# Shaping a nanobody against TusA

The target is the sulfurtransferase TusA from Hyphomicrobiales.

Target sequence: MTDETALDLDLSGLKCPLPVLRTAKALRGLPEGARLRVSCTDPMAAIDIPNLVRETGDRLDATERDGPLLRFTIRRGGAGPDPAG

Starting nanobody, numbered sequentially: QVQLVESGGGLVQTGDSLRLSCAASGRTSSLRTMGWFRQAPGKERELVAAILLRLGLTYYADFAKGRFTISRDNAKNMLYLRMSSLKPEDTAVYYCAANTAYYFGDDDDDWDYWGQGTQVTVSS

Co-folded model of the target and the binder:
């Protein structure tokens, strides 16, 4: 397990809807099972990123907060954009 | 297998308002993002506004902020662009676009489906 693909995406300073858009783009480029860690400072990300992850069918493994910094660990669930599949 | 048809374009005066409509048909349940582009004569096509359909999040180009509003009617599979305070610089063909992903960019290669366009002309 310990050597999984894990990418870090720093979206600090970006405001709604940019954190969602960049996170969605990064997830599209990752293979199933990969992990994406996203750092944000826009407080709307606390609502928007979990909502995005639910809609894409990926998995939100962790949400961390350090002052204004929000960090999300997301696991790529499946290929493609079809939520029914 | 989605078709997009724009309507509502026309000739208006500087300062007028206009609402563009885009009817989506076919396999629309797969759509996640819709948006509006425009192309003025001699210029590159540019993103005007976009909406993430199920998330309800909207994006506006700088020139559109405060003047244009994107919205949708899920029951009718309609996308709208309300344009107010129109200027001659807004003269362009306006295109509806759609994507099956929650990602979009201002590059037209990132969008899966396109309409044929509707002309908006703003006279001085």
């Amino acid at each position: 397990m310990t050597d999984e693909t894990a990418l870090d995406l720093d979206l600090s300073g970006l405001k709604c809807p940019l954190p969602v858009l960049r996170t969605a783009k990064a997830l599209r480029g990752l293979p199933e099972g990969a992990r994406l860690r996203v750092s944000c400072t826009d407080p709307m990300a606390a609502i928007d990123i979990p909502n995005l992850v639910r809609e894409t069918g990926d998995r939100l493994d962790a949400t961390e907060r350090d002052g204004p910094l929000l960090r999300f660990t997301i696991r790529r669930g499946g290929a493609g954009p079809d939520p029914a599949g | 297998q989605v078709q997009l048809v724009e309507s509502g374009g026309g000739l208006v005066q500087t300062g007028d308002s206009l609402r563009l409509s885009c009817a989506a048909s076919g396999r629309t349940s797969s759509l996640r993002t819709m948006g509006w582009f425009r192309q003025a004569p001699g210029k590159e096509r540019e993103l005007v506004a976009a909406i993430l359909l199920r998330l309800g999040l909207t994006y506006y180009a700088d020139f559109a902020k405060g003047r244009f509003t994107i919205s949708r009617d899920n029951a009718k599979n309609m996308l709208y662009l309300r344009m107010s305070s129109l200027k001659p610089e807004d003269t362009a063909v306006y295109y509806c676009a759609a994507n099956t992903a929650y990602y979009f960019g201002d590059d037209d290669d990132d969008w899966d489906y396109w309409g044929q366009g509707t002309q908006v002309t703003v006279s001085s």

Every structure and outcome here comes from computer prediction, with nothing measured in a laboratory.

## 1. p.Ser30Arg, p.Leu57Ile, p.Tyr102Trp

The binder's Leu57, in CDR2, rests against target Pro17, Val20 and Asp48. Its Tyr102, in CDR3, meets target Leu52 and hydrogen-bonds to Glu55, while its Ser30, in CDR1, has no steady partner. Will these substitutions let the binder engage the target more strongly?

Yes, more strongly in the prediction, and this variant becomes the working design. Ile57 and Trp102 keep the same neighbours, Arg30 stays free, and binder Tyr103 gains target Leu21. The hydrogen bond disappears, so better packing may outweigh it, though no single substitution can take the credit.

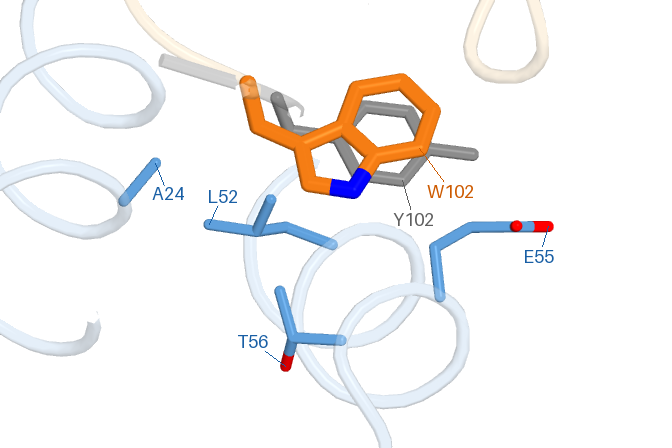
p.Tyr102Trp, with the old side chain gray, the new one orange, and target Ala24, Leu52, Glu55 and Thr56 blue. Throughout, dashed lines are the polar contacts of just the one model drawn; a bond that most other predictions lack is treated as absent in the text.

## 2. p.Asn99Val, p.Asp109Ser

Neither Asn99 nor Asp109, both in CDR3, consistently touches TusA. Does replacing them improve complementarity at the interface?

Yes, predicted binding improves, and both substitutions are kept. Neither new residue makes steady contact, so contacts do not explain the gain.

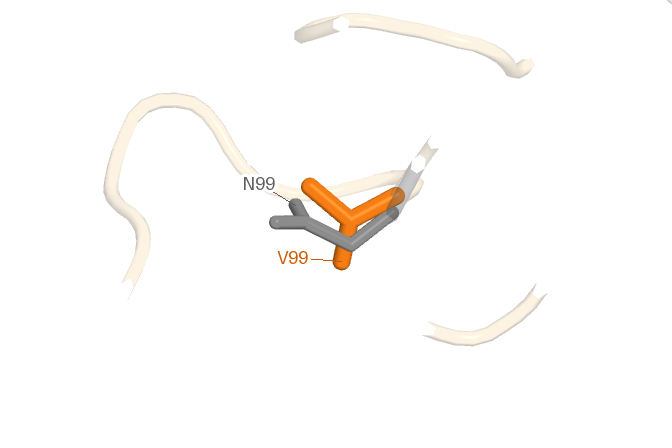
p.Asn99Val, with no target residue near enough to draw.

## 3. p.Ile57Asn, p.Tyr59His, p.Tyr103Ala

Binder Ile57 and Tyr59 share target Pro17, while binder Tyr103 lies along the target helix at Leu21, Ala24, Lys25 and Arg28. Is this variant's predicted binding stronger or weaker?

Much weaker, and no reliable pose emerges. Polar replacements probably suit the proline poorly, and alanine cannot cover a helix face as a ring does.

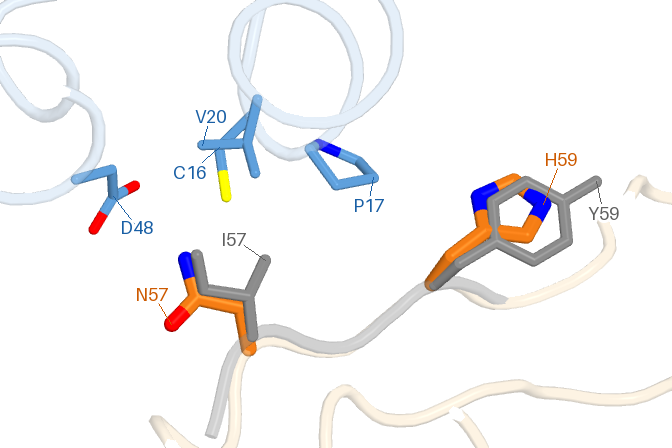
p.Ile57Asn and p.Tyr59His laid onto the earlier pose, beside target Cys16, Pro17, Val20 and Asp48.

## 4. p.Arg30Ser, p.Ile57Leu, p.Trp102Tyr

Binder Arg30 has no steady partner, Ile57 covers the target's Pro17 patch, and Trp102 meets target Leu52 and Glu55. Will restoring the starting residues let the binder engage more strongly?

No, far less strongly in the model. Leu57 keeps the same partners and Tyr102 regains its hydrogen bond, but Tyr103 loses target Leu21. This mirrors the first variant, again suggesting that packing matters more than that bond.

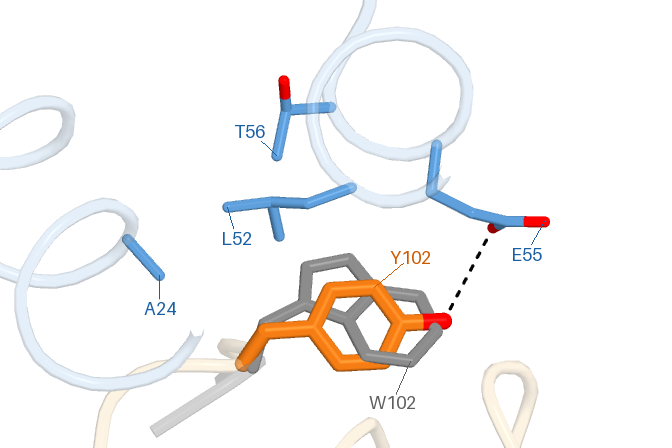
p.Trp102Tyr beside target Ala24, Leu52, Glu55 and Thr56.

## 5. p.Leu55Trp, p.Trp102Ile, p.Tyr103Phe

CDR2's Leu55 nestles against target Asn51, Leu52 and Glu55. Binder Trp102 shares the last two, and Tyr103 follows the target's Leu21 helix. Do these substitutions improve complementarity?

No, computed binding worsens sharply, and the binder cannot be placed with confidence. Tryptophan may crowd position 55, while isoleucine removes a broad ring and phenylalanine a hydroxyl.

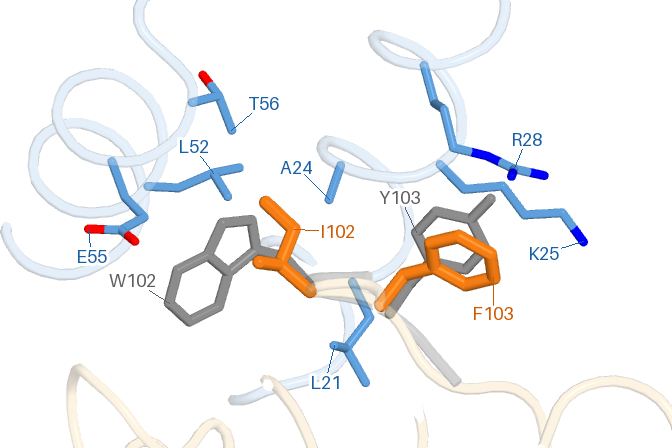
p.Trp102Ile and p.Tyr103Phe near target Leu21, Lys25, Arg28, Leu52 and Glu55.

## 6. p.Leu52Val, p.Trp102Phe, p.Tyr103Phe

The binder's own Leu52, in CDR2, touches target Leu21, as does binder Tyr103; Trp102 leans on target Leu52 and Glu55. Which word fits this variant's predicted binding: stronger or weaker?

Weaker by a wide margin, with no dependable pose. All three replacements are hydrophobic but smaller, which suggests that a greasy side chain must also fill the space.

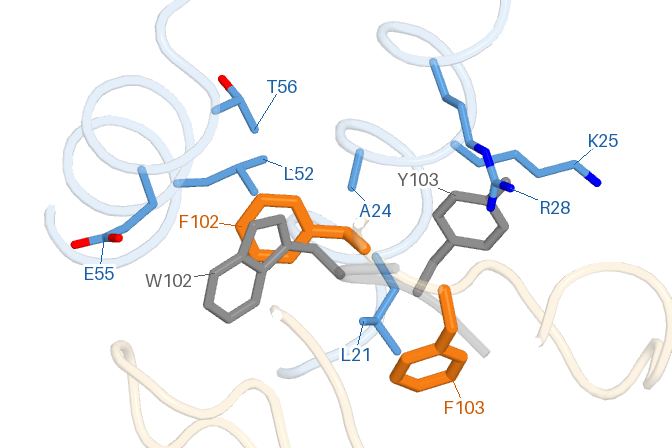
p.Trp102Phe and p.Tyr103Phe near target Leu21, Lys25, Arg28, Leu52 and Glu55.

## 7. p.Arg54Ser, p.Leu55Val, p.Ile57Leu

In CDR2, Arg54 forms a salt bridge with target Glu55, Leu55 touches the same helix, and Ile57 meets target Pro17, Val20 and Asp48. Will this variant engage the target more strongly?

No, it is predicted to engage far less strongly, and its placement is uncertain. Serine cannot pair charges and valine has less reach, so CDR2 plausibly loses its hold.

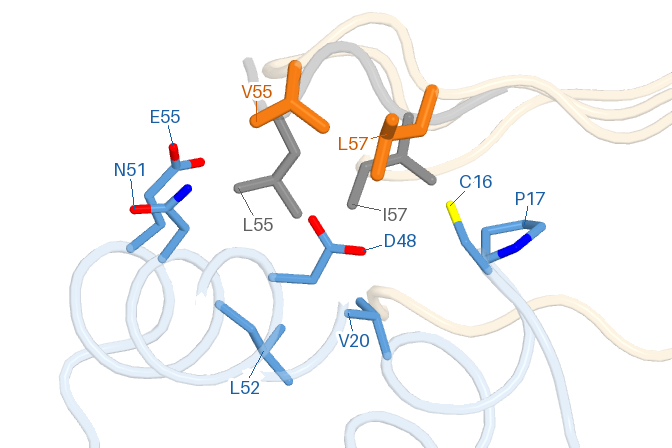
p.Ile57Leu and p.Leu55Val near target Pro17, Val20, Asp48, Asn51, Leu52 and Glu55.

## 8. p.Leu55Val, p.Ala101Trp, p.Tyr103Trp

Binder Leu55 spans target Asn51, Leu52 and Glu55. In CDR3, Ala101 grazes target Arg28 and Tyr103 lies along that residue's helix. Do these substitutions improve complementarity?

No, modelled binding worsens greatly. Trp101 meets target Arg28 and hydrogen-bonds to the Ala24 backbone, and binder Trp102 adds target Thr56. However, Val55 retains only target Glu55, and Trp103 merely skims its helix. The additions apparently cannot repay the lost packing.

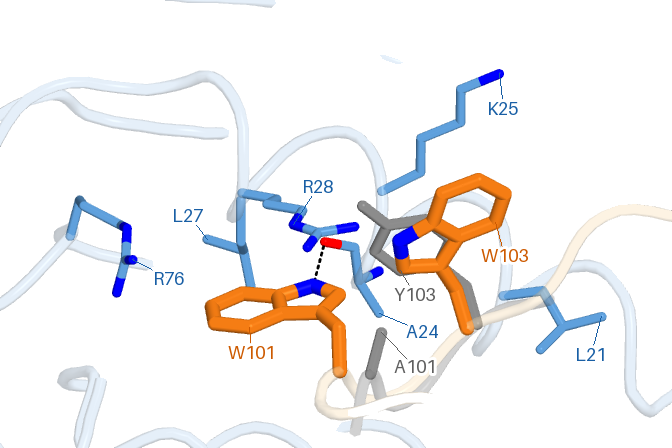
p.Tyr103Trp and p.Ala101Trp near target Leu21, Ala24, Lys25 and Arg28.

## 9. p.Arg30Ser, p.Leu52Phe, p.Ala101Ser

Binder Arg30 lacks a steady contact, binder Leu52 sits against target Leu21, and Ala101 brushes target Arg28. Is binding expected to be stronger or weaker?

Much weaker, without a trustworthy pose. A rigid phenyl ring may not fit where leucine does, although the other substitutions could contribute.

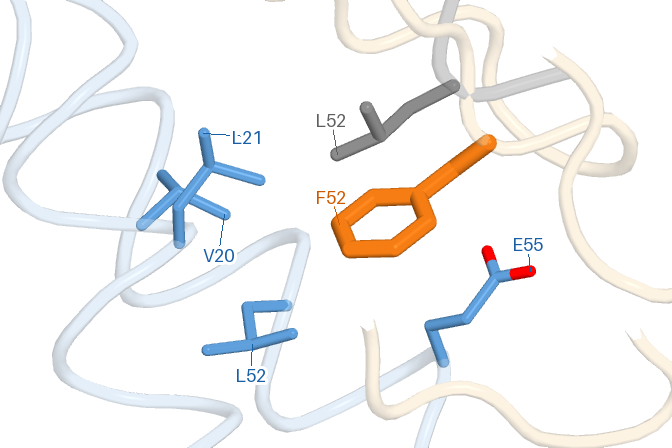
Binder p.Leu52Phe beside target Val20, Leu21, Leu52 and Glu55.

## 10. p.Thr100Glu, p.Gly105Glu, p.Asp108Pro

CDR3's Thr100, Gly105 and Asp108 make no lasting contact with TusA. Will replacing them let the binder engage more strongly?

Yes, more strongly by prediction, and all three substitutions join the working design. Glu105 forms a salt bridge with target Lys25, Glu100 lightly touches target Arg28, and Pro108 has no steady partner. The acids likely complement this basic helix face, and proline may stiffen the loop, but their effects are not separated.

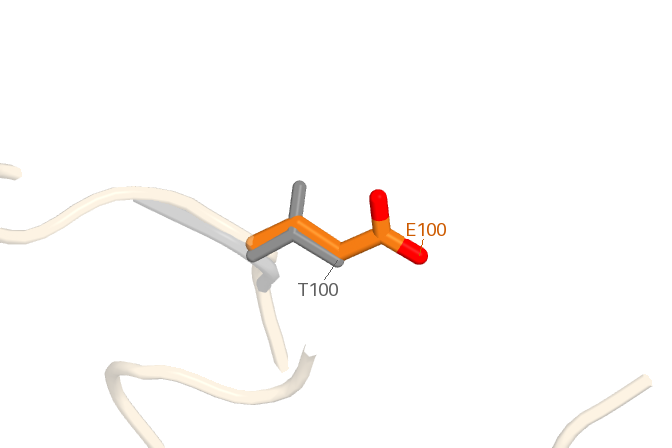
p.Thr100Glu, with no target residue within drawing range.

## 11. p.Arg30Trp, p.Arg54Leu, p.Thr58Leu

Binder Arg30 now grazes target Pro83, Arg54 pairs with target Glu55, and CDR2's Thr58 brushes target Pro17. Do hydrophobic replacements improve complementarity?

No, predicted binding worsens markedly. Trp30 settles against target Ala84, but Leu54 and Leu58 make only glancing contacts, and Tyr103 loses target Ala24. The missing salt bridge is a likely cost.

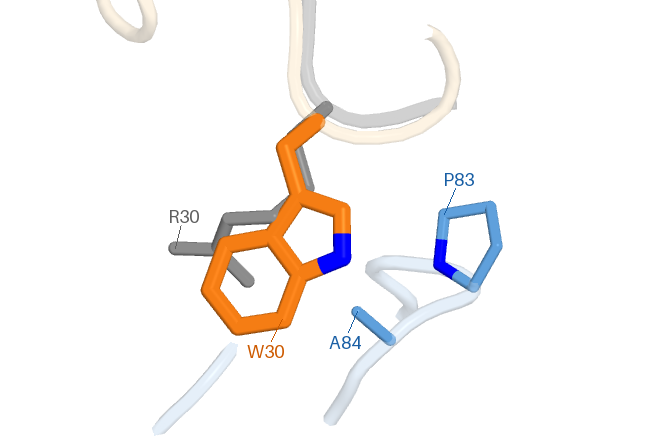
p.Arg30Trp beside target Pro83 and Ala84.

## 12. p.Arg32Gln, p.Leu55Val, p.Tyr59Val

CDR1's Arg32 skims target Pro81, Asp82 and Pro83. Binder Leu55 rests on the target's Glu55 helix, and Tyr59 covers target Pro17. Is computed binding stronger or weaker?

Far weaker, with no convincing arrangement of the complex. Two short valines probably leave gaps, and proline loses the kind of aromatic partner it often favors.

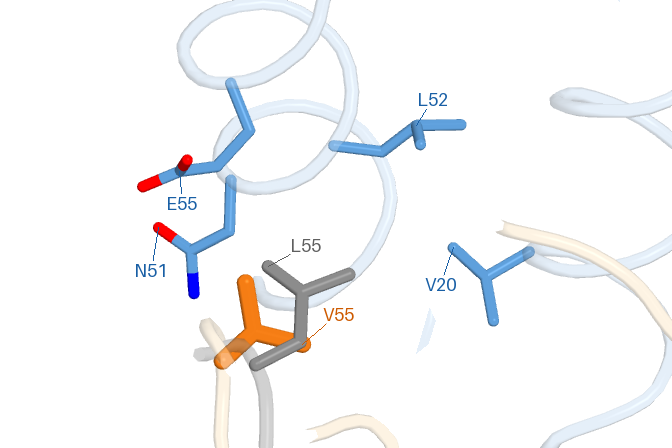
p.Leu55Val beside target Val20, Asn51, Leu52 and Glu55.

## 13. p.Ser29Ile, p.Leu55Ala, p.Phe104Leu

CDR1's Ser29 has no regular partner, Leu55 meets target Asn51, Leu52 and Glu55, and CDR3's Phe104 presses on target Leu21. Will this variant engage more strongly?

No, much less strongly in the prediction, which leaves its pose unresolved. Shrinking two packing residues presumably strips hydrophobic contact from both target helices.

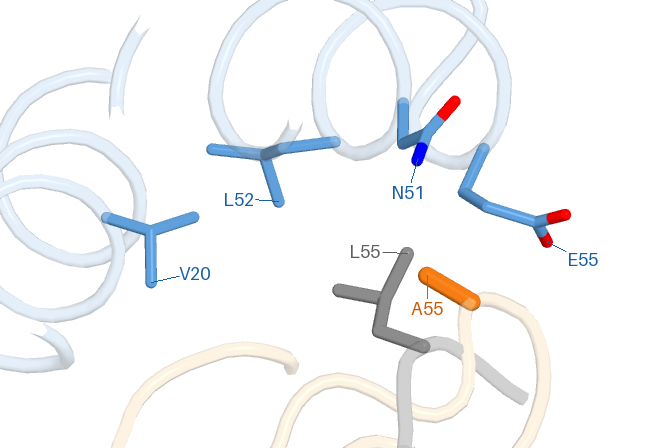
p.Leu55Ala beside target Val20, Asn51, Leu52 and Glu55.

## 14. p.Arg54His, p.Ala101Val

Binder Arg54 pairs with target Glu55, while Ala101 just reaches target Arg28. Do these substitutions improve complementarity?

No, modelled binding worsens. Val101 lies against target Arg28 and Trp102 adds target Thr56, but His54, shorter and mostly uncharged, forms no salt bridge. Binder Glu105 loses its bridge too, and Tyr103 loses target Ala24 and Arg28. These losses seem to outweigh the new packing.

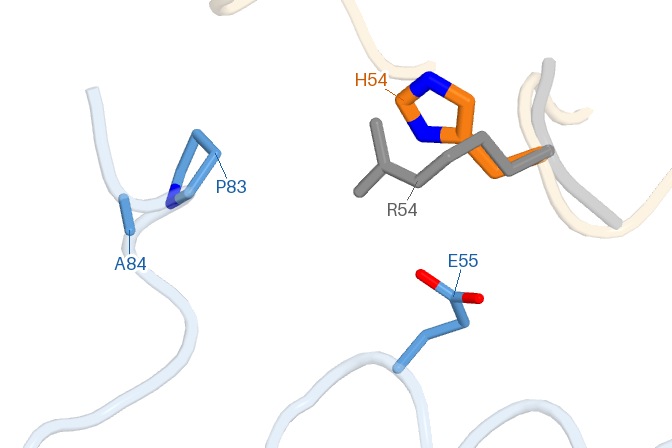
p.Arg54His beside target Glu55, Pro83 and Ala84.

## 15. p.Arg54Gln, p.Leu55Ile

Binder Arg54 and Leu55 both contact target Glu55, and the leucine also reaches target Asn51 and Leu52. Which describes this variant's predicted binding: stronger or weaker?

Weaker, and greatly so. Gln54 only brushes target Glu55, and Ile55 loses target Asn51. Both charge and side-chain branching may matter here.

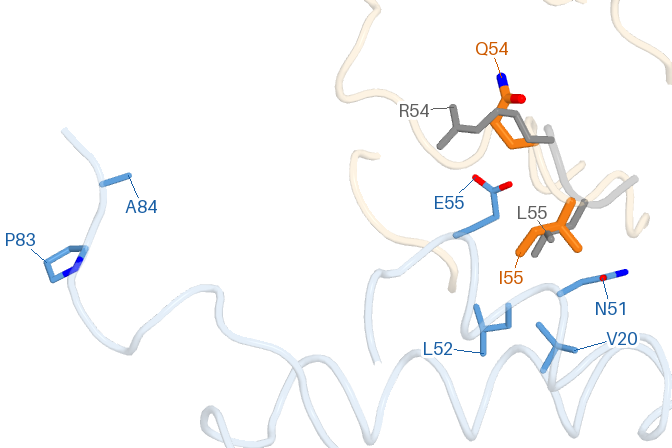
p.Leu55Ile and p.Arg54Gln near target Val20, Asn51, Leu52 and Glu55.

## 16. p.Arg30His, p.Tyr103Trp, p.Phe104Tyr

Binder Arg30 grazes target Pro83, while Tyr103 and Phe104 share the target helix around Leu21. Will these substitutions let the binder engage more strongly?

No, far less strongly, as computed. His30 has no steady contact, yet both new CDR3 rings keep their partners and Trp102 gains target Thr56. The contacts do not explain so large a drop.

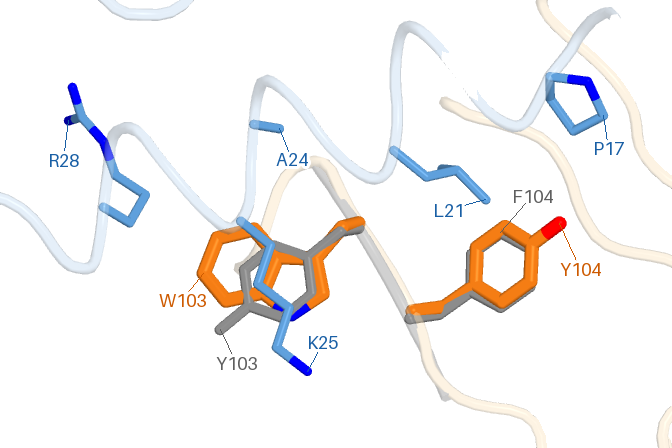
p.Tyr103Trp and p.Phe104Tyr near target Pro17, Leu21, Ala24, Lys25 and Arg28.

## What TusA wants from a binder

The best design is variant 10, which also carries the substitutions of variants 1 and 2. Its predicted binding is far better than the starting nanobody's, and its interface is modelled with moderate confidence.

Final sequence: QVQLVESGGGLVQTGDSLRLSCAASGRTSRLRTMGWFRQAPGKERELVAAILLRLGITYYADFAKGRFTISRDNAKNMLYLRMSSLKPEDTAVYYCAAVEAWYFEDDPSDWDYWGQGTQVTVSS

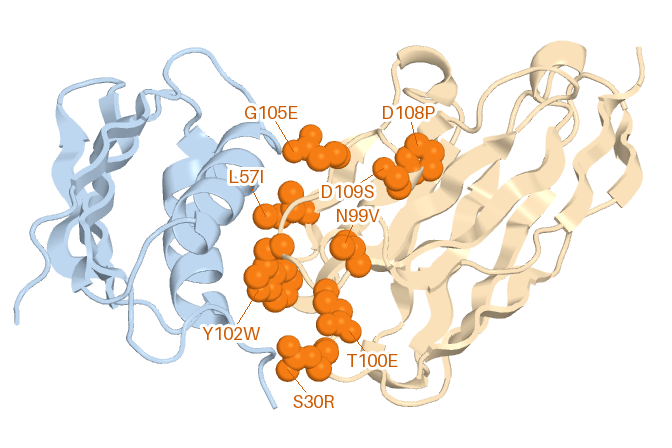
The final complex, with the target pale blue, the binder pale orange, and side chains that differ from the start as orange spheres.

The predictions favor close hydrophobic packing supported by complementary charges, although grouped substitutions make each position's preference an inference.

In CDR2, they favor leucines at 52 and 55, facing target Leu21 and the target's Glu55 helix respectively. Ile57 and Tyr59 cover target Pro17, and the long, positive Arg54 pairs with target Glu55.

In CDR3, they favor aromatic rings: Trp102 against target Leu52 and Glu55, Tyr103 along the target helix from Leu21 to Arg28, and Phe104 on target Leu21. Nearby, they favor a small Ala101 and acids at 100 and 105, facing target Arg28 and Lys25.

The predictions argue against neutralizing binder Arg54, resizing or rebranching the two leucines, or exchanging those rings. Every variant that does so fares worse, even when it gains contacts elsewhere.